# Editing a nanobody against CHCHD7

Target, coiled-coil-helix-coiled-coil-helix domain-containing protein 7 (CHCHD7): MKNTDAARMNPCLKEQEQTYKCFHKNNFDKEACQLHIENYKSCKSFWNFVKSERMRKGIRPALPPVEEREQIKQEYMSRFSTS

Starting nanobody: EVQLVESGGGLVQPGGSLRLSCAASGRTSDILLMAWYRQAPGKGRELVAGILINGGTYYADSVKGRFTISRDNAKNTLYLQMNSLRPEDTAVYYCVAMAFLLGYSGYSSDDDNEYWGQGTLVTVSS

The two are predicted to dock like this:
Amino acid sequence: MKNTDAARMNPCLKEQEQTYKCFHKNNFDKEACQLHIENYKSCKSFWNFVKSERMRKGIRPALPPVEEREQIKQEYMSRFSTS
Amino acid sequence: EVQLVESGGGLVQPGGSLRLSCAASGRTSDILLMAWYRQAPGKGRELVAGILINGGTYYADSVKGRFTISRDNAKNTLYLQMNSLRPEDTAVYYCVAMAFLLGYSGYSSDDDNEYWGQGTLVTVSS
Repeated sequence: MKNTDAARMNPCLKEQEQTYKCFHKNNFDKEACQLHIENYKSCKSFWNFVKSERMRKGIRPALPPVEEREQIKQEYMSRFSTS
Repeated sequence: EVQLVESGGGLVQPGGSLRLSCAASGRTSDILLMAWYRQAPGKGRELVAGILINGGTYYADSVKGRFTISRDNAKNTLYLQMNSLRPEDTAVYYCVAMAFLLGYSGYSSDDDNEYWGQGTLVTVSS
């Protein structure tokens, strides 16, 4: 079974889409879309932190499956926010 | 759903200081960043400062060195310390939070992931 769902591979797909929507509505004005850009970058940072921690501990797959992401977010968010 | 309530605005003389607070409640565990925007009379909204959940900060050039953003994660409260205030800092200041949009089954394609407070007025005048 091949998994080609973009959400399975990109945990920040919706944040990326919201940024793109903002650019489309605002003639690609970066200042108008600054908050969305920072939110997308934050999301990427968080999941990169999660992947790094899981790789360090030998946990596979490094990017959690979609079904686990809510629990993993709650588990790792405090560590991400305090480090 | 996240609710944001600002406080601490008021009238201050040029060169003075104010500290704004923003109390967050509701589903605050989803928040990745918080920010302060401001809107002066007759102008568009301007991002003033932001803070990421991991502590990274951003400041508009117009406030660098004068304003400090901070967050108390235990209290779910965002702060903006404003020093050396100038008349051009007069505006309504808004607290803003941005959250995760998780999973396809939990997402609405039309929902925003941003939450805004009602604003607090800061007036800098002699």

The site is mostly helical and includes target residues K14 to Q18, Q34 to W47, and E70 to S81. Numbering runs sequentially along each chain, without an antibody numbering scheme. All structures and binding outcomes here are computed, not measured.

Each step edits the template, the best nanobody so far, which is initially the starting sequence.

## Step 1: I53F

How is predicted binding affected by I53F in CDR2?

Result: Negatively. I53 rests against target M77, F80 and S81. Phenylalanine keeps M77 and F80 but loses S81, and the binder's neighbouring N54 loses F80. The ring may be too bulky for this patch.

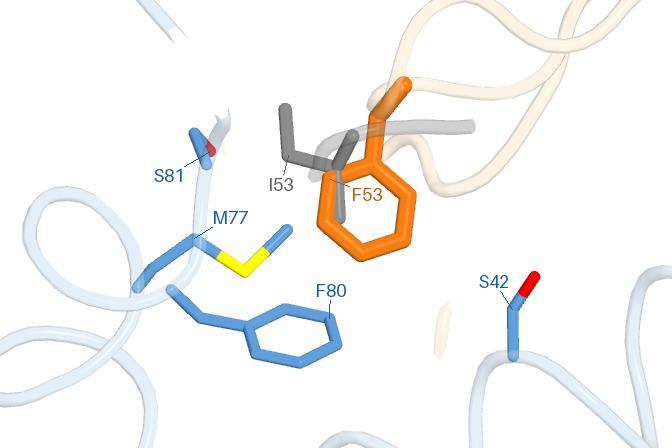
I53F with target S42, M77, F80 and S81; close-ups show the old side chain in gray, the new in orange and target residues in blue. In every panel, a dashed line is a polar contact in that particular model; the text counts only contacts that most of the models share.

## Step 2: I53E

Is it true that I53E would leave binding unaffected?

Result: No, binding is predicted to drop. The variant cannot be placed reliably, so its contacts are unknown. A carboxylate is plausibly a poor substitute for isoleucine beside the target's nonpolar M77 and F80.

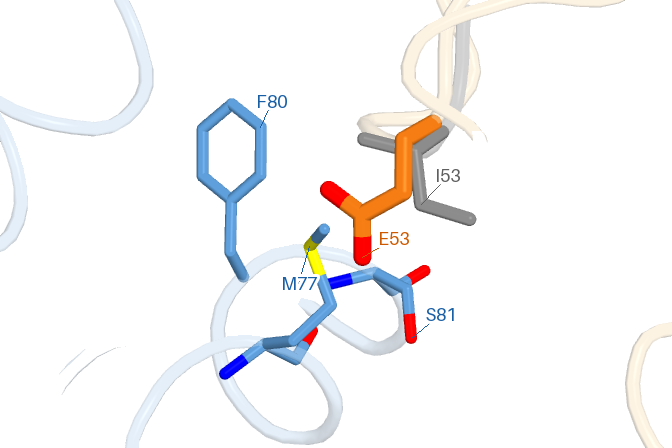
I53E laid onto the template's pose, with target M77, F80 and S81.

## Step 3: D30W

How would you characterise the effect of D30W in CDR1?

Result: Unfavourable: modelled binding suffers. D30 forms a salt bridge with target K73, though it also lies near the like-charged E70. Tryptophan's placement is uncertain, but losing the bridge or adding bulk may outweigh any relief from repulsion.

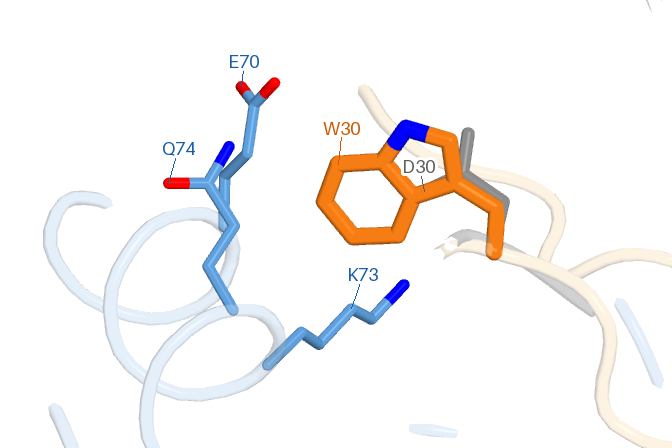
D30W with target E70, K73 and Q74.

## Step 4: I53F and M98G

How is predicted binding affected by pairing I53F with M98G in CDR3?

Result: Negatively. In the template, I53 meets target M77, F80 and S81, while M98 lies against L35, H36 and N39. No dependable structure emerges for the variant. Glycine removes a packing side chain, but I53F is already unfavourable alone, so M98G's share is unclear.

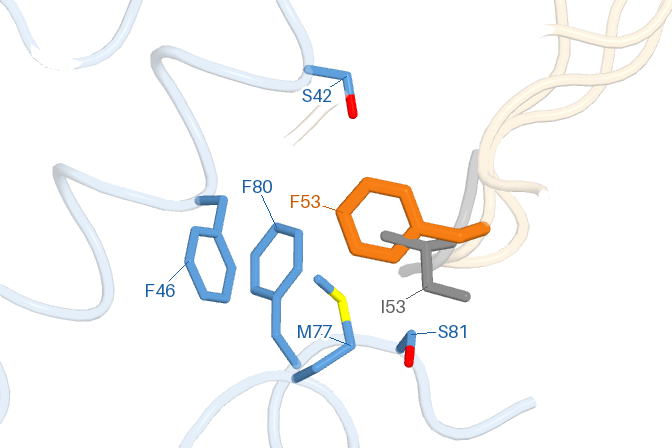
I53F with target S42, F46, M77, F80 and S81.

## Step 5: Y107I

Would Y107I in CDR3 leave binding unaffected?

Result: Yes, predicted binding is essentially unaffected. Both side chains only graze target K14, which suggests that little depends on either. The template keeps Y107.

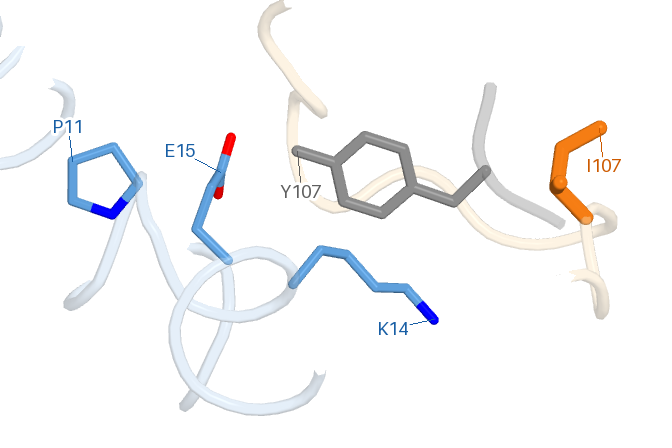
Y107I with target P11, K14 and E15.

## Step 6: N54R

What is the effect of N54R in CDR2?

Result: Favourable: computed binding improves. Arginine keeps asparagine's contact with target F80 and adds hydrogen bonds to S45 and S83, including the S83 backbone. Its length probably brings these partners within reach. Binder Y104 also gains contact with target V66. N54R enters the template.

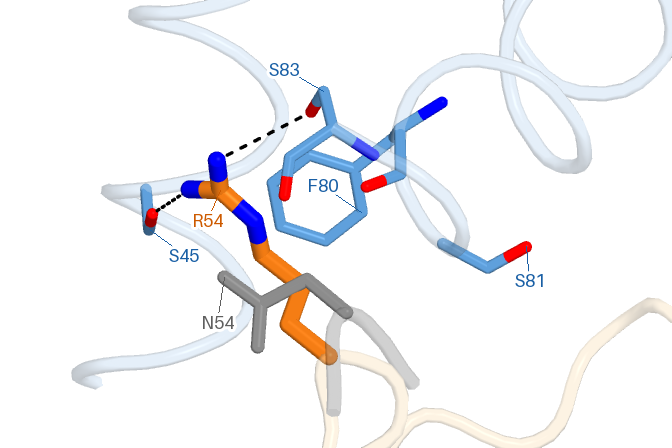
N54R with target S45, F80, S81 and S83.

## Step 7: F100D and D110E

How do F100D and D110E, both in CDR3, affect predicted binding?

Result: Very negatively. F100 sits among target C43, F46, K73 and M77, and D110 forms a salt bridge with target K21. The variant has no trustworthy pose. Putting a charge in F100's largely nonpolar surroundings could be costly, but neither edit is tested alone.

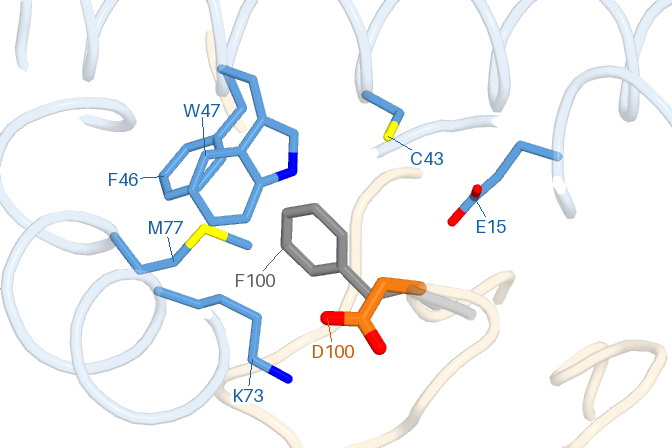
F100D laid onto the template's pose, with target E15, C43, F46, W47, K73 and M77.

## Step 8: D30Q and L32Q

Is it true that D30Q and L32Q in CDR1 would leave binding unchanged?

Result: No, binding is expected to fall. Q30 touches and hydrogen-bonds to target K73, but the salt bridge is gone. L32 lies against target S42, C43 and M77, whereas Q32 hydrogen-bonds to N39 and S42. The new bonds apparently do not repay the combined loss of charge pairing and nonpolar contact.

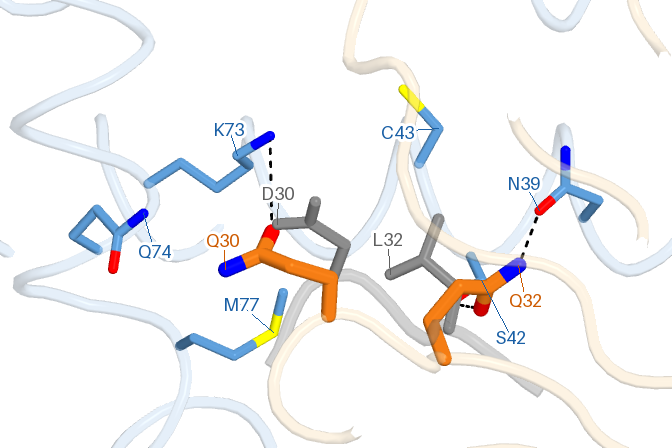
L32Q and D30Q with target N39, S42, C43, K73, Q74 and M77.

## Step 9: S29Y and A35L

How would you characterise S29Y with A35L in CDR1?

Result: Unfavourable: predicted binding suffers. Binder S29 and A35 scarcely reach target M77 and L35, respectively. Y29 hydrogen-bonds to target E70 and Q74, and the new leucine presses against target L35. Binder L32 and F100 also gain contacts, but binder L33 loses target L35. Crowding is possible, though the contacts do not clearly explain the decline.

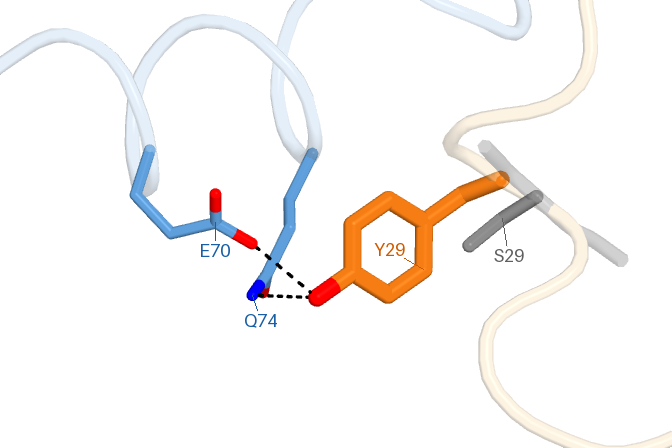
S29Y with target E70 and Q74.

## Step 10: F100Y

How is modelled binding affected by F100Y?

Result: Negatively. Tyrosine retains target F46, K73 and M77 but loses C43. Its added hydroxyl may be too large or too polar for this spot.

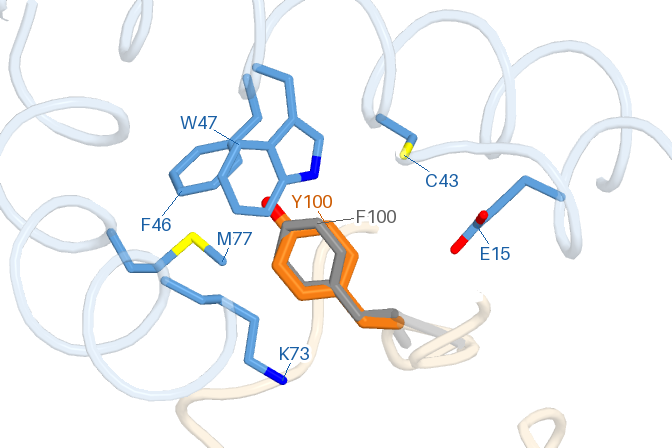
F100Y with target E15, C43, F46, W47, K73 and M77.

## Step 11: R54I and F100Y

Would R54I together with F100Y leave binding unaffected?

Result: No, predicted binding drops sharply. The new contacts are unresolved, but isoleucine's side chain cannot make R54's hydrogen bonds to target S45 and S83. Since F100Y alone costs less, R54I probably adds to the loss.

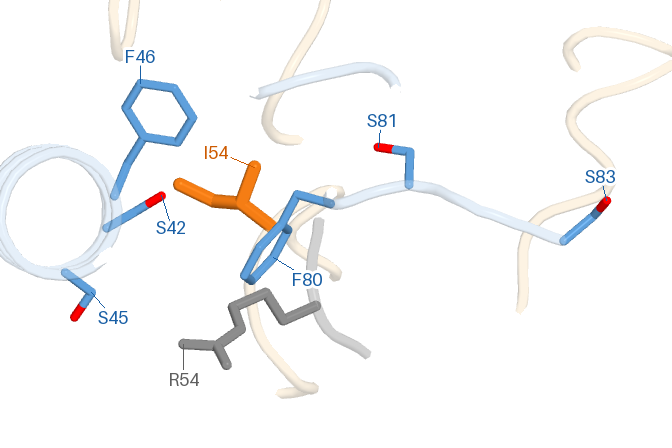
R54I with target S42, S45, F46, F80, S81 and S83.

## Step 12: L33K

What is the effect of L33K in CDR1?

Result: Strongly unfavourable: computed binding suffers greatly. L33 fits against target L35, E38 and N39, and the lysine variant cannot be positioned with confidence. Despite the target's acidic E38, this position seems to need leucine's nonpolar shape more than a positive charge.

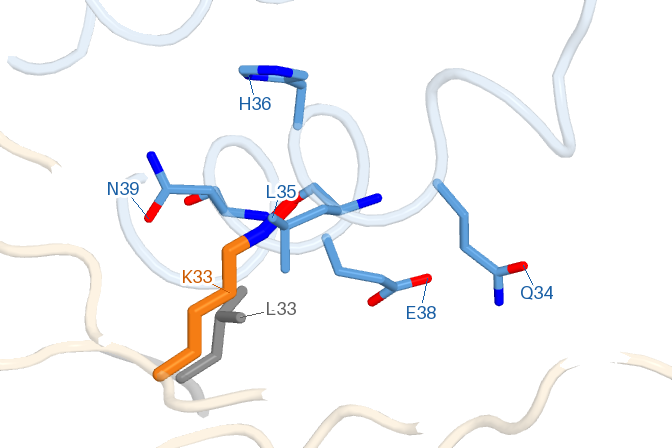
L33K with target Q34, L35, H36, E38 and N39.

## Step 13: I53F

How does I53F affect predicted binding now that the template carries R54?

Result: Negatively again. Of isoleucine's target partners, the ring keeps M77 and S81 and this time loses F80. In both backgrounds, phenylalanine appears to fit the patch less well.

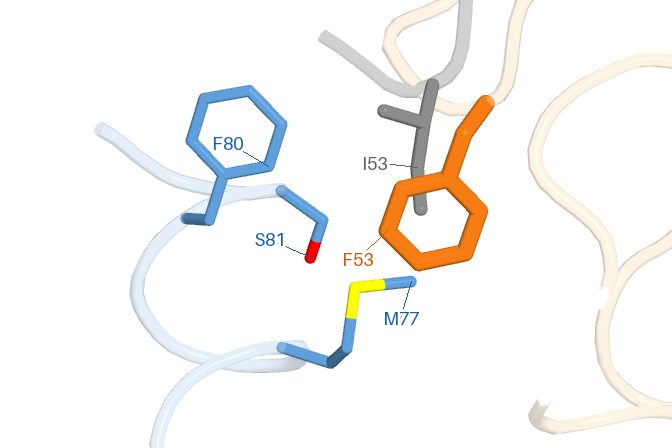
I53F with target M77, F80 and S81.

## Step 14: I53V and Y58F

Is it true that I53V and Y58F in CDR2 would leave binding unaffected?

Result: No, binding is predicted to rise. V53 keeps target M77 and F80 while giving up S81. F58 retains tyrosine's contact with target Q34 and adds E38. Slightly trimmed side chains may let the loop settle better, though neither edit can be credited separately. Both enter the template.

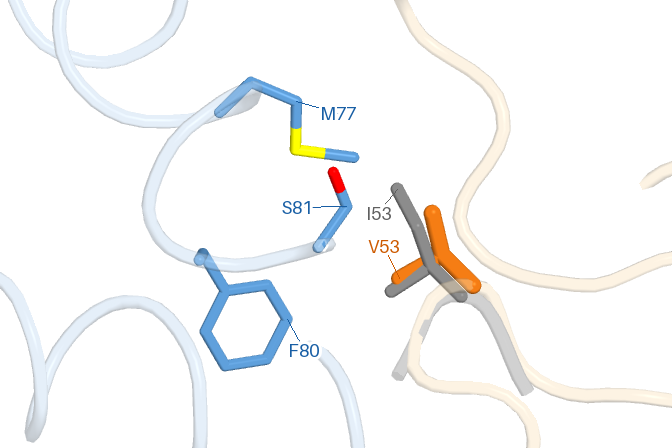
I53V with target M77, F80 and S81.

## Step 15: S29G

How would you characterise the effect of S29G?

Result: Neutral: modelled binding is about the same. Serine and glycine alike only brush target M77. Binder F100 gains target W47, and binder S108 gains a backbone hydrogen bond to target K14, without evident benefit. The template keeps S29.

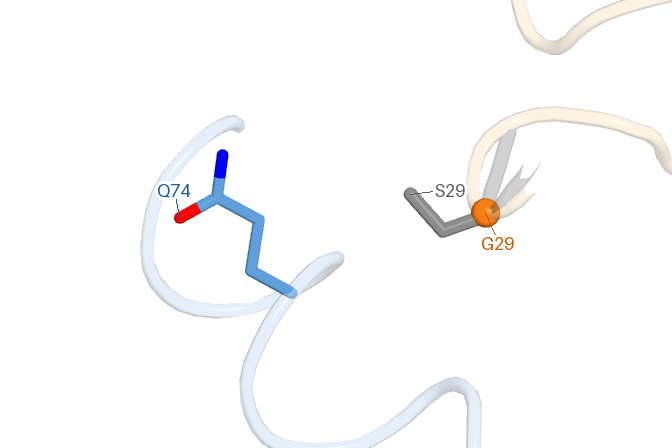
S29G with target Q74.

## Step 16: L52I

How is predicted binding affected by L52I in CDR2?

Result: It isn't, really. Both isomers make only glancing contact with target E38 and S42, so the change in branching probably matters little. The template keeps L52.

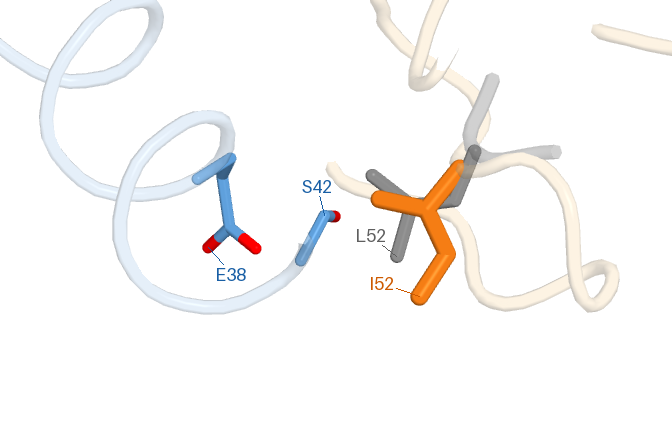
L52I with target E38 and S42.

## Step 17: R54N and M98L

Would R54N with M98L leave binding unchanged?

Result: No, computed binding falls steeply. N54 still touches target F80 but lacks the hydrogen bonds that arginine now makes to S45, S83 and the backbones of F80 and S83. L98 keeps methionine's contacts with target L35 and N39. Step 6 points to the reversal at position 54 as a cause, although M98L may contribute.

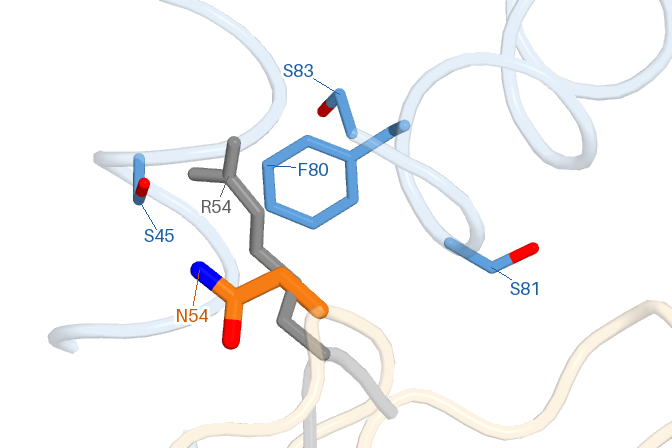
R54N with target S45, F80, S81 and S83.

## Step 18: F100Y

What is the effect of F100Y on a template carrying V53 and F58?

Result: Unfavourable: predicted binding suffers. Tyrosine keeps target C43, F46 and K73 and now touches and hydrogen-bonds to W47. However, both it and binder V53 lose target M77. Even with a partner, the hydroxyl seems not to make up for the altered packing.

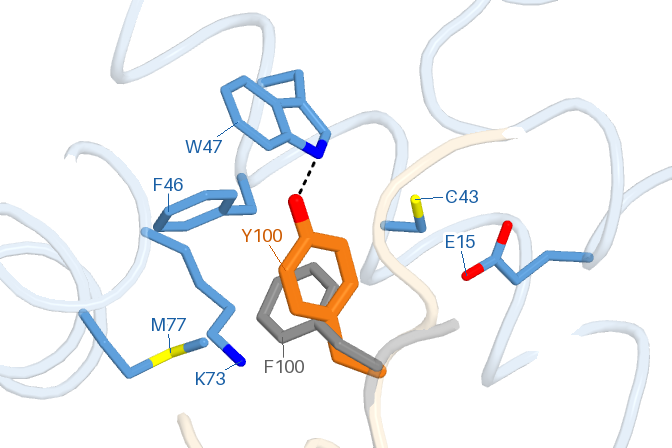
F100Y with target E15, C43, F46, W47, K73 and M77.

## Step 19: F100L

How is predicted binding affected by F100L?

Result: Positively. Leucine meets the same target residues as phenylalanine: C43, F46, K73 and M77. Binder L102 gains target R69, while binder V53 loses M77, so that loss alone is unlikely to explain step 18. A smaller nonpolar side chain may simply fit more comfortably. F100L enters the template.

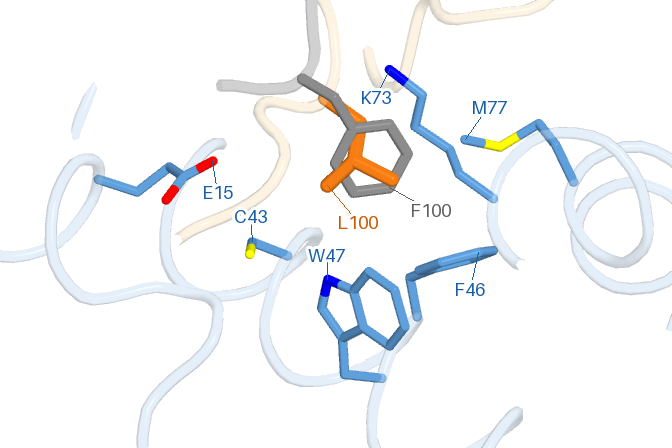
F100L with target E15, C43, F46, W47, K73 and M77.

## The final design

The best design carries I53V, N54R, Y58F and F100L. Its predicted binding is far better than the starting nanobody's, and its interface is modelled with confidence.

Final sequence: EVQLVESGGGLVQPGGSLRLSCAASGRTSDILLMAWYRQAPGKGRELVAGILVRGGTFYADSVKGRFTISRDNAKNTLYLQMNSLRPEDTAVYYCVAMALLLGYSGYSSDDDNEYWGQGTLVTVSS

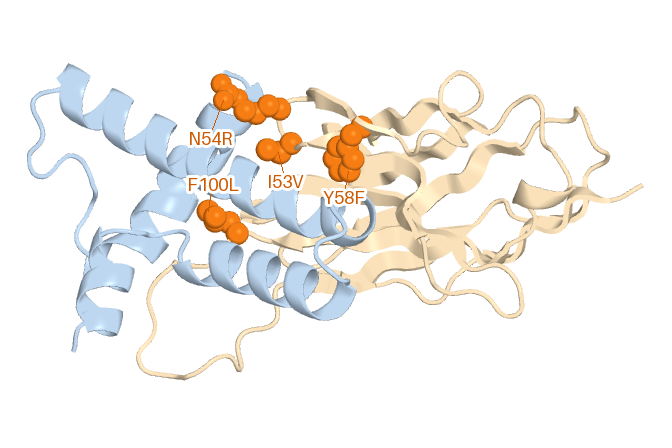
The final complex, with the target pale blue, the binder pale orange and side chains that differ from the start as orange spheres.

## What this target wants from a binder

The predictions favour moderately sized nonpolar side chains against the target's C43, F46, M77 and F80. At binder position 100, leucine does better than phenylalanine, and tyrosine does worse. Position 53 suits isoleucine or valine, the latter tested only alongside F58. Binder L32, L33 and M98 extend the packing towards target L35 and N39, although only L33 is tested alone.

Around this core, the predictions favour arginine at binder position 54, which hydrogen-bonds to the target's C-terminal end, and aspartate at 30, paired with target K73. Binder positions 29, 52 and 107 tolerate the single edits tried but gain nothing from them.

They argue against charge at binder positions 33 and 53, and probably 100, and against large rings at 30 and 53. Extra hydrogen bonds do not guarantee better predicted binding, especially when existing nonpolar contacts are lost along the way.